# Design review: a nanobody against cytokinin riboside 5'-monophosphate phosphoribohydrolase

The target is cytokinin riboside 5'-monophosphate phosphoribohydrolase. Its site combines a β-strand and neighbouring loops with a helical surface of acidic and hydrophobic residues. The binder is a 126-residue nanobody. Every structure and change in binding described here is predicted, not measured.

Target sequence: MKLTVFCGSRFGEKESYKFIAQTLGKYIAQEEIELVYGGSNAGIMGIISQTVLENEGKVTGIYPTGLFEAETPAEEVTTFIATETIDERKELLFSEGDAVLVFPGGLGTLEEFSQLLSWIAIGLVPEKPIGILDIGGYYTGLEQLLKNFAKEGFMDEKWLDQVVFSNNPLKLVDLLKGTHQENRPLVKEIY

Starting nanobody: QVQLQESGGGLVQAGGSLRLSCAASGNTSDVLRMGWYRQAPGKERELVASIFGVITTKYADSVKGRFTISRDNAKNTVYLQMNSLKPEDTAVYYCAAQEIEILRNGKRVPSGKIYWGQGTQVTVSS

Structure prediction before any mutation:
Amino acid sequence: MKLTVFCGSRFGEKESYKFIAQTLGKYIAQEEIELVYGGSNAGIMGIISQTVLENEGKVTGIYPTGLFEAETPAEEVTTFIATETIDERKELLFSEGDAVLVFPGGLGTLEEFSQLLSWIAIGLVPEKPIGILDIGGYYTGLEQLLKNFAKEGFMDEKWLDQVVFSNNPLKLVDLLKGTHQENRPLVKEIY
Amino acid sequence: QVQLQESGGGLVQAGGSLRLSCAASGNTSDVLRMGWYRQAPGKERELVASIFGVITTKYADSVKGRFTISRDNAKNTVYLQMNSLKPEDTAVYYCAAQEIEILRNGKRVPSGKIYWGQGTQVTVSS
Repeated sequence: MKLTVFCGSRFGEKESYKFIAQTLGKYIAQEEIELVYGGSNAGIMGIISQTVLENEGKVTGIYPTGLFEAETPAEEVTTFIATETIDERKELLFSEGDAVLVFPGGLGTLEEFSQLLSWIAIGLVPEKPIGILDIGGYYTGLEQLLKNFAKEGFMDEKWLDQVVFSNNPLKLVDLLKGTHQENRPLVKEIY
Repeated sequence: QVQLQESGGGLVQAGGSLRLSCAASGNTSDVLRMGWYRQAPGKERELVASIFGVITTKYADSVKGRFTISRDNAKNTVYLQMNSLKPEDTAVYYCAAQEIEILRNGKRVPSGKIYWGQGTQVTVSS
């Protein structure tokens, strides 16, 4: 199984982000899940990828060469794929993973998630399990925004069921793995 | 090795339409970028349109809004729908396929090699 993780190029303000990223990376490797990610050594991306590698897991990094001066490409991962554009990177991030986990991150993480859900909704890409790791309520606003889209008639309500929120990283990975293996709809998780 | 077979060229009046096809065969697993180039007599070969995967596209400014590239991965085939054709579109059209750059444990494994078709003539009469 391949798991695409959307995550940030920064560490965030809380030490818990780093610790949870390490815990997640260890579990991904232990469960024999291949990590697919943005291919950078920066921030949370670097922590998750190095943790998976240190625990003998496989990592595919997808990085748009020549676009980011403040980041370094993680060319030492198991498989590194160089793209020419951010759009090519996003398409591969979507297609290479069997499921998607959204870790706390910034605008780039939000863009990746929202683009994926939008492309699923219009039929450009096939449906796949999407889990959002809601550490300390970080994504409470996003969950409410998605509900508002449906309530106000700008999004079909069924797409709320495409996405599951959880504050437990290991439970979220187990849910995404189980849903993929059984080919069944995600079950909304209550905190 | 990748082989490319083009079809669909020909003679058409200005304002008309043509659909080019390019079927890829051989070892195509690392070929994610495909596209069309064209070369008029006495001019350099220029990009017309490219597609990465099945979604991400790029067009030359001169064909935007008139030409559409698409890809059927099940058939390993890329298409160029050419509408509102102009005499300036007259050229030999070449299918191209490019292996993406991959590193495995820090070692380059496909080299980003570009494969070319034999070309198909498109002639637009006024």

Numbering runs sequentially along each chain and follows no antibody scheme.

In the starting design, CDR1 sets L32 against target L92, while R33 forms salt bridges with target E84 and E88. In CDR2, F52 covers target E88 and L92, I55 reaches target W119 and L124, and V54, I55 and T56 hydrogen-bond to target E91. CDR3 pairs with the strand, backbone to backbone, through E101, L103 and N105.

Each round is compared with the reference, the best design so far.

## The helical face and the strand edge

Round 1 tests F52Y/L103A, which is predicted to make the nanobody bind far worse. The variant has no reliable pose, so only the old contacts offer clues. Tyrosine adds a hydroxyl to the ring lying against target E88 and L92, and alanine removes most of the side chain that meets target E75 and F80. Either could be responsible.

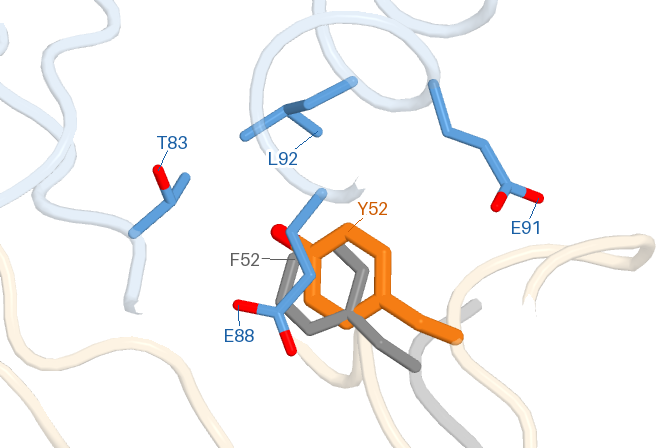
F52Y beside target T83, E88, E91 and L92, with the old side chain gray, the new one orange and target residues blue. These views use one predicted model apiece and draw its polar contacts as dashes; the discussion ignores those that don't recur across predictions.

Round 2 brings R104P/N105W, and predicted affinity falls sharply. In the reference, binder R104 hydrogen-bonds to target T79, and binder N105 pairs with the backbone of target T78. The variant cannot be placed with confidence. Proline lacks an amide hydrogen and may distort the pairing, while tryptophan may be too bulky for this spot.

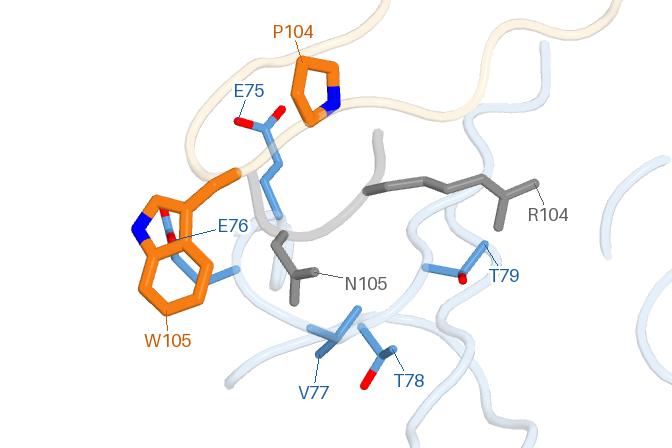
R104P/N105W laid onto the earlier design's pose, beside target E75 through T79.

Carrying L32W/T56G in round 3, the binder is expected to attach much less firmly. No dependable binding mode emerges. Glycine removes the threonine side chain that rests on target D87 and E88 and hydrogen-bonds to target E91, a plausible cost. Tryptophan may also crowd target L92, where leucine fits.

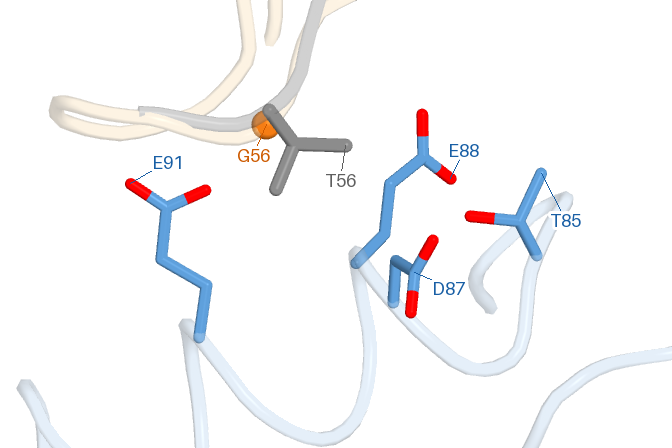
T56G beside target T85, D87, E88 and E91.

According to the prediction, the T56Y/G106N variant of round 4 binds far worse than the reference. Its pose is also uncertain. Tyrosine keeps a hydroxyl but probably cannot offer it to target E91 as threonine does. Binder G106 only grazes target E75 to V77, though its flexibility may matter. The starting design remains the reference.

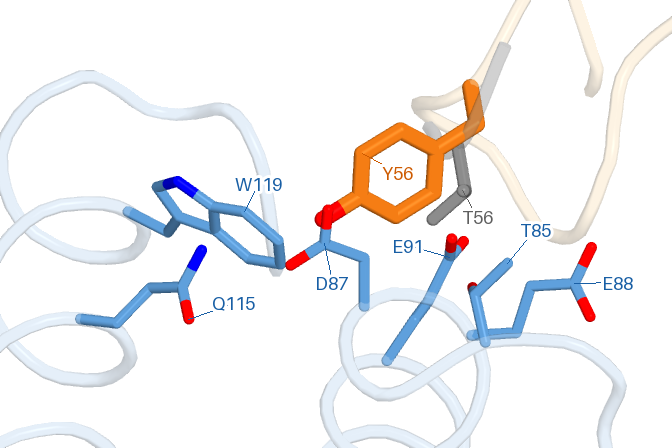
T56Y with target D87, E88, E91, Q115 and W119.

## CDR3 and its flanks

Round 5 tests Q98G/P110S, which is predicted to make the nanobody bind better. Neither position holds a steady target contact before or after. Backbone hydrogen bonds appear elsewhere, from binder N105 to target V77 and from binder G106 to target E75. More flexible flanks may let the CDR3 tip settle against the target, although the mutations' separate roles are unknown. This variant becomes the reference.

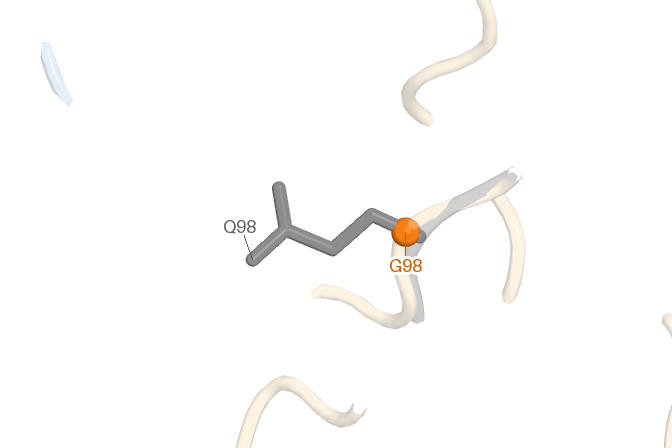
Q98G, with no target residue close enough to be drawn.

With E101L/L103I in round 6, computed affinity worsens. Leucine at binder position 101 keeps the packing and backbone bond with target A82. Isoleucine at 103 holds target F80 but loses target E75, and the new bonds at the CDR3 tip disappear. Branching close to the backbone may shift the loop, but these losses do not establish why binding suffers.

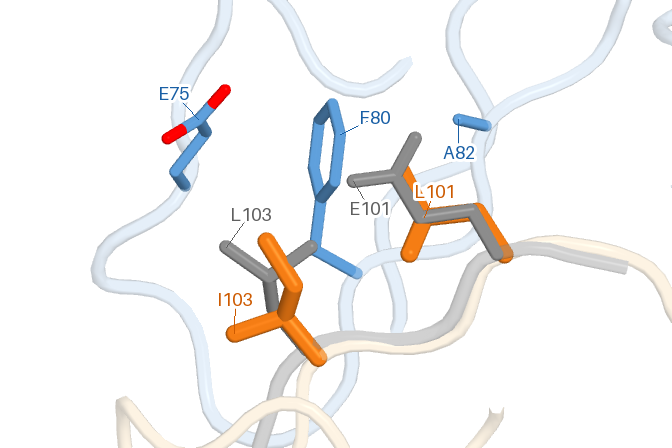
E101L/L103I beside target E75, F80 and A82.

## CDR2 around target E91

With F52Y/I55L in round 7, the binder is expected to hold on much less firmly. Y52 retains the contacts with target E88 and L92. L55 keeps target E91 and W119 but no longer reaches target L124, and binder I100 leaves target I81. Poorer hydrophobic fit is one possible cause. F52Y also appears in round 1, which makes its hydroxyl suspect without isolating it.

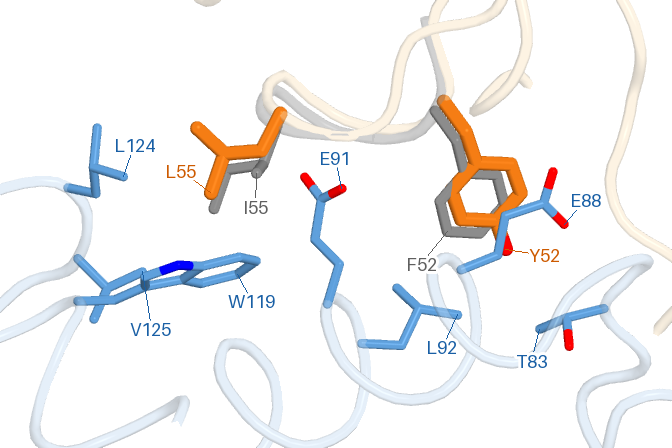
F52Y/I55L with target E88, E91, L92, W119 and L124.

The prediction for round 8 has G53Y/I102F binding worse than the reference. Binder G53 only brushes target E91, whereas tyrosine lies against E91 and S95. Binder I102 lightly touches target T79 to I81, whereas phenylalanine settles on T79. The added contact does not explain the decline, though the CDR2 turn may need glycine's backbone freedom.

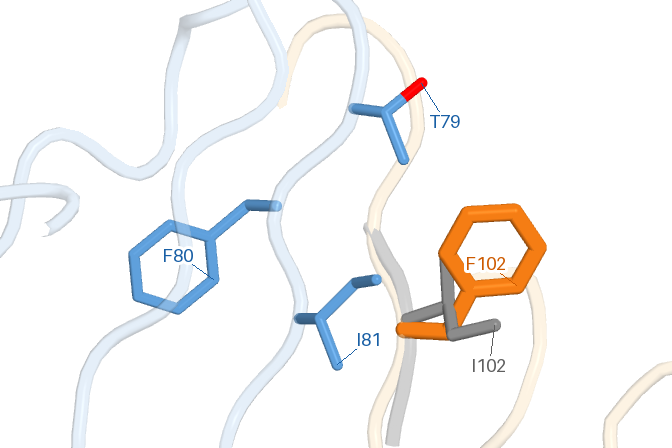
I102F beside target T79, F80 and I81.

## CDR3 along the target strand

Round 9 tests E99P/E101L, which is predicted to make the nanobody bind better. Position 99 goes from no steady contact to a light touch on target E84, and L101 keeps glutamate's contacts with target A82. Binder I102 takes over from I100 against target I81.

Removing negative charges plausibly eases repulsion from this acidic site, and proline may steady the loop. E101L also appears in the weaker variant of round 6, so it does not guarantee a gain. Both mutations join Q98G/P110S in the new reference.

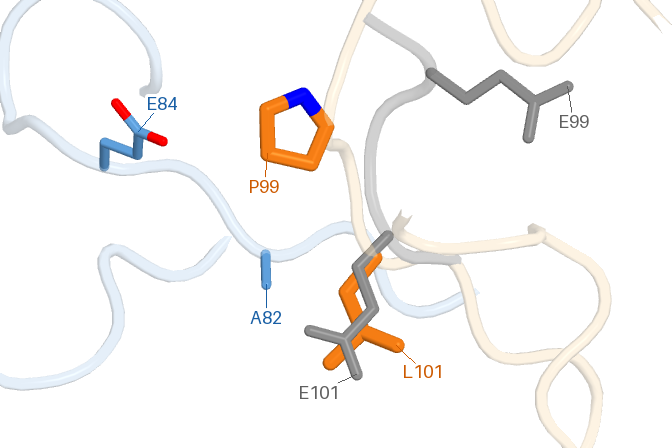
E99P/E101L beside target A82 and E84.

Round 10 brings L101D/N105G, and predicted affinity worsens. D101 keeps its backbone bond to target A82 but loses the packing there. G105 preserves the backbone bonds to target V77 and T78. A short, negative side chain probably suits this surface poorly, and glycine may also loosen the tip.

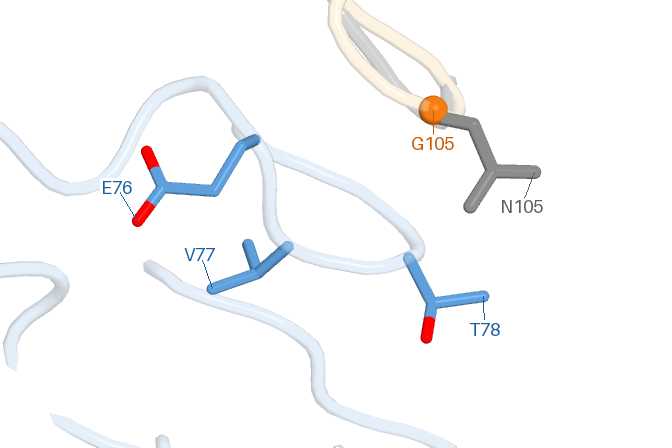
N105G beside target E76, V77 and T78.

Carrying I100K/N105G in round 11, the binder is expected to attach much less firmly. Lysine gives up I100's faint contact with target I81 and A82, and binder I102 also comes off target I81. G105 again keeps its backbone bonds. I100 may help position its neighbours, but N105G is common to this round and the previous one and could share the blame.

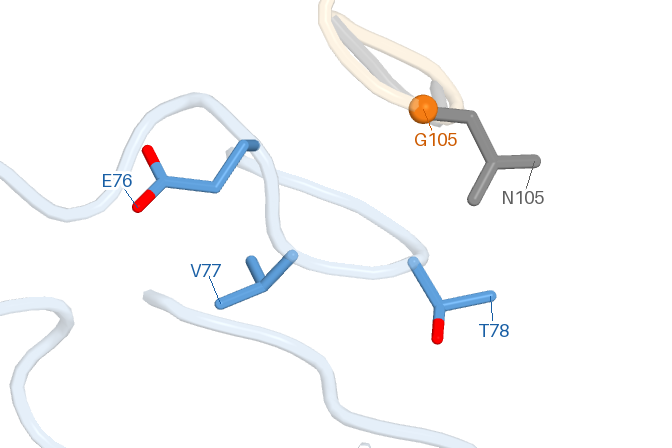
N105G with target residues E76 through T78.

## CDR1 and the contact with target F80

According to the prediction, D30N/L32Y in round 12 binds about as well as the reference. Position 30 still has no steady contact, and Y32 meets target L92 as leucine does. Binder I100 regains target I81, and binder R104 packs against and hydrogen-bonds to target T79. These additions bring no clear benefit, and the reference stands.

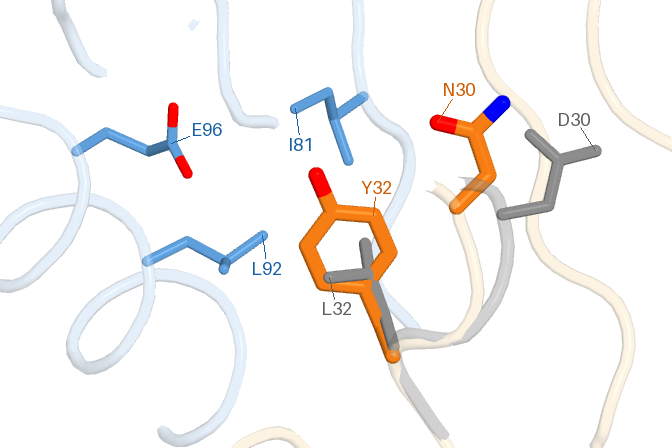
D30N/L32Y with target I81, L92 and E96.

Round 13 tests L103I/G112N, which leaves predicted binding about the same. I103 retains leucine's contacts with target E75 and F80, and position 112 has no steady contact either way. The tip loses its backbone bonds to target V77 and E75, so they appear dispensable in this background.

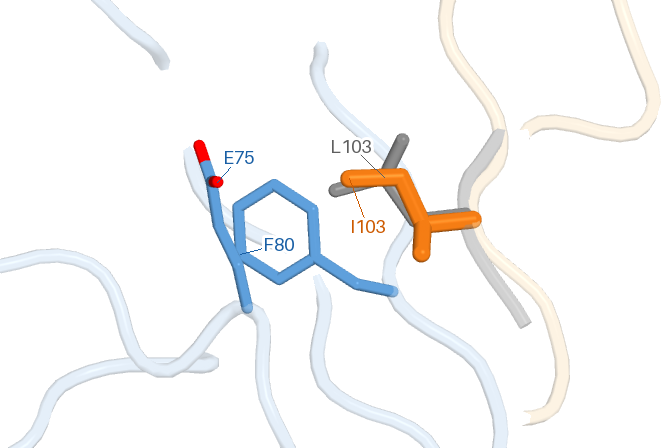
L103I beside target E75 and F80.

With L103I/R108I in round 14, computed affinity is roughly maintained. I103 again preserves the local contacts, and neither residue at 108 steadily engages the target. Binder R104 gains a hydrogen bond to target T79, while the tip bonds and binder T56's packing against target D87 are lost. These changes may be minor or may offset one another.

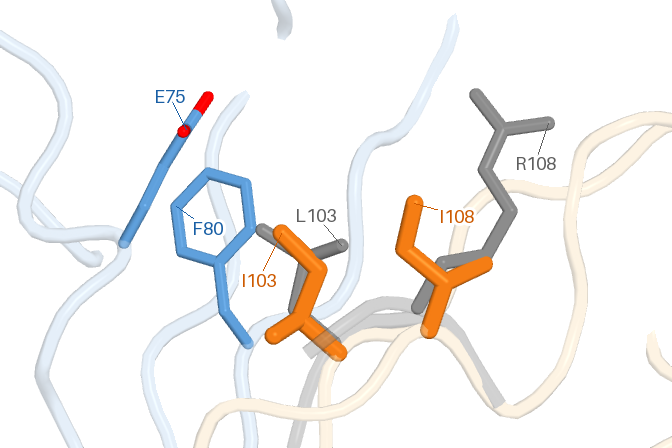
L103I/R108I with target E75 and F80.

Carrying L32Y/L103I in round 15, the binder is expected to attach with about equal firmness. Y32 reaches target I81 as well as L92, binder I100 also meets target I81, and I103 keeps target E75 and F80. The tip bonds vanish, as in every L103I variant, which suggests that isoleucine alters the loop's path. None of these neutral variants is carried forward.

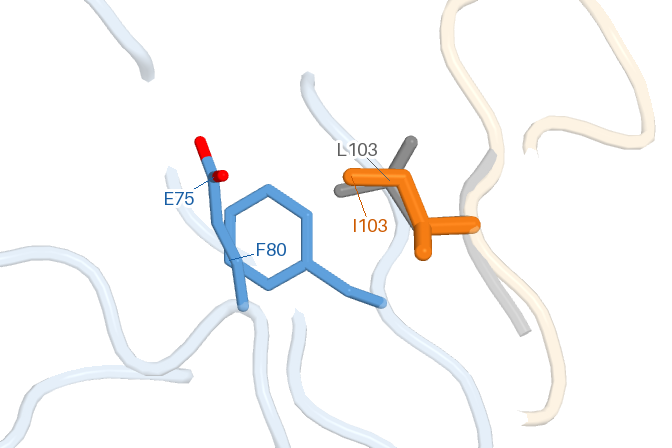
L103I next to target E75 and F80.

The prediction for round 16 has R33Y/L103F binding far worse than the reference. Y33 touches and hydrogen-bonds to target E88 but cannot reproduce arginine's salt bridges with E84 and E88. F103 keeps target F80 and trades target E75 for E71, T72 and P73. Binder G106 loses its bond to target E75, while binder I100 and R104 gain packing against target I81 and T79, respectively. Lost charge pairing is a likely cause, though the larger ring at 103 may contribute.

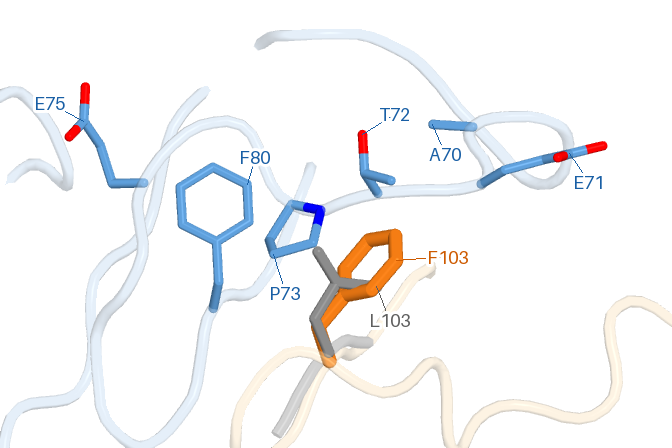
L103F with target A70 through P73, E75 and F80.

## The whole interface

The best design is the round 9 variant, carrying Q98G/E99P/E101L/P110S. It is predicted to bind far better than the start, with a confidently modelled interface.

Final nanobody: QVQLQESGGGLVQAGGSLRLSCAASGNTSDVLRMGWYRQAPGKERELVASIFGVITTKYADSVKGRFTISRDNAKNTVYLQMNSLKPEDTAVYYCAAGPILILRNGKRVSSGKIYWGQGTQVTVSS

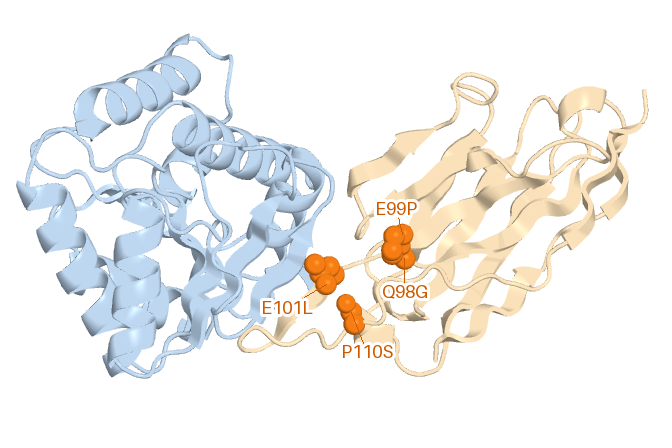
The final complex, with the target pale blue, the binder pale orange and side chains that differ from the start as orange spheres.

Because every round pairs mutations, preferences at single positions are inferences. Against the helical face, the predictions favor keeping binder R33 for target E84 and E88, F52 for target E88 and L92, I55 for target W119 and L124, and the small hydroxyl-bearing T56 for target E91. Binder position 32 accepts leucine or tyrosine.

Along the strand, they favor CDR3 backbone pairing supported by aliphatic side chains: I100, L101, I102, and leucine or isoleucine at 103. They also favor G98, P99 and S110 on the flanks, with N105 and G106 kept at the tip. The changes to avoid are those seen in variants with weaker predicted binding: tyrosine at 52, 53 or 56, glycine at 56 or 105, tryptophan at 32 or 105, charge at 100 or 101, phenylalanine at 102 or 103, alanine at 103, proline at 104, and loss of the positive charge at 33.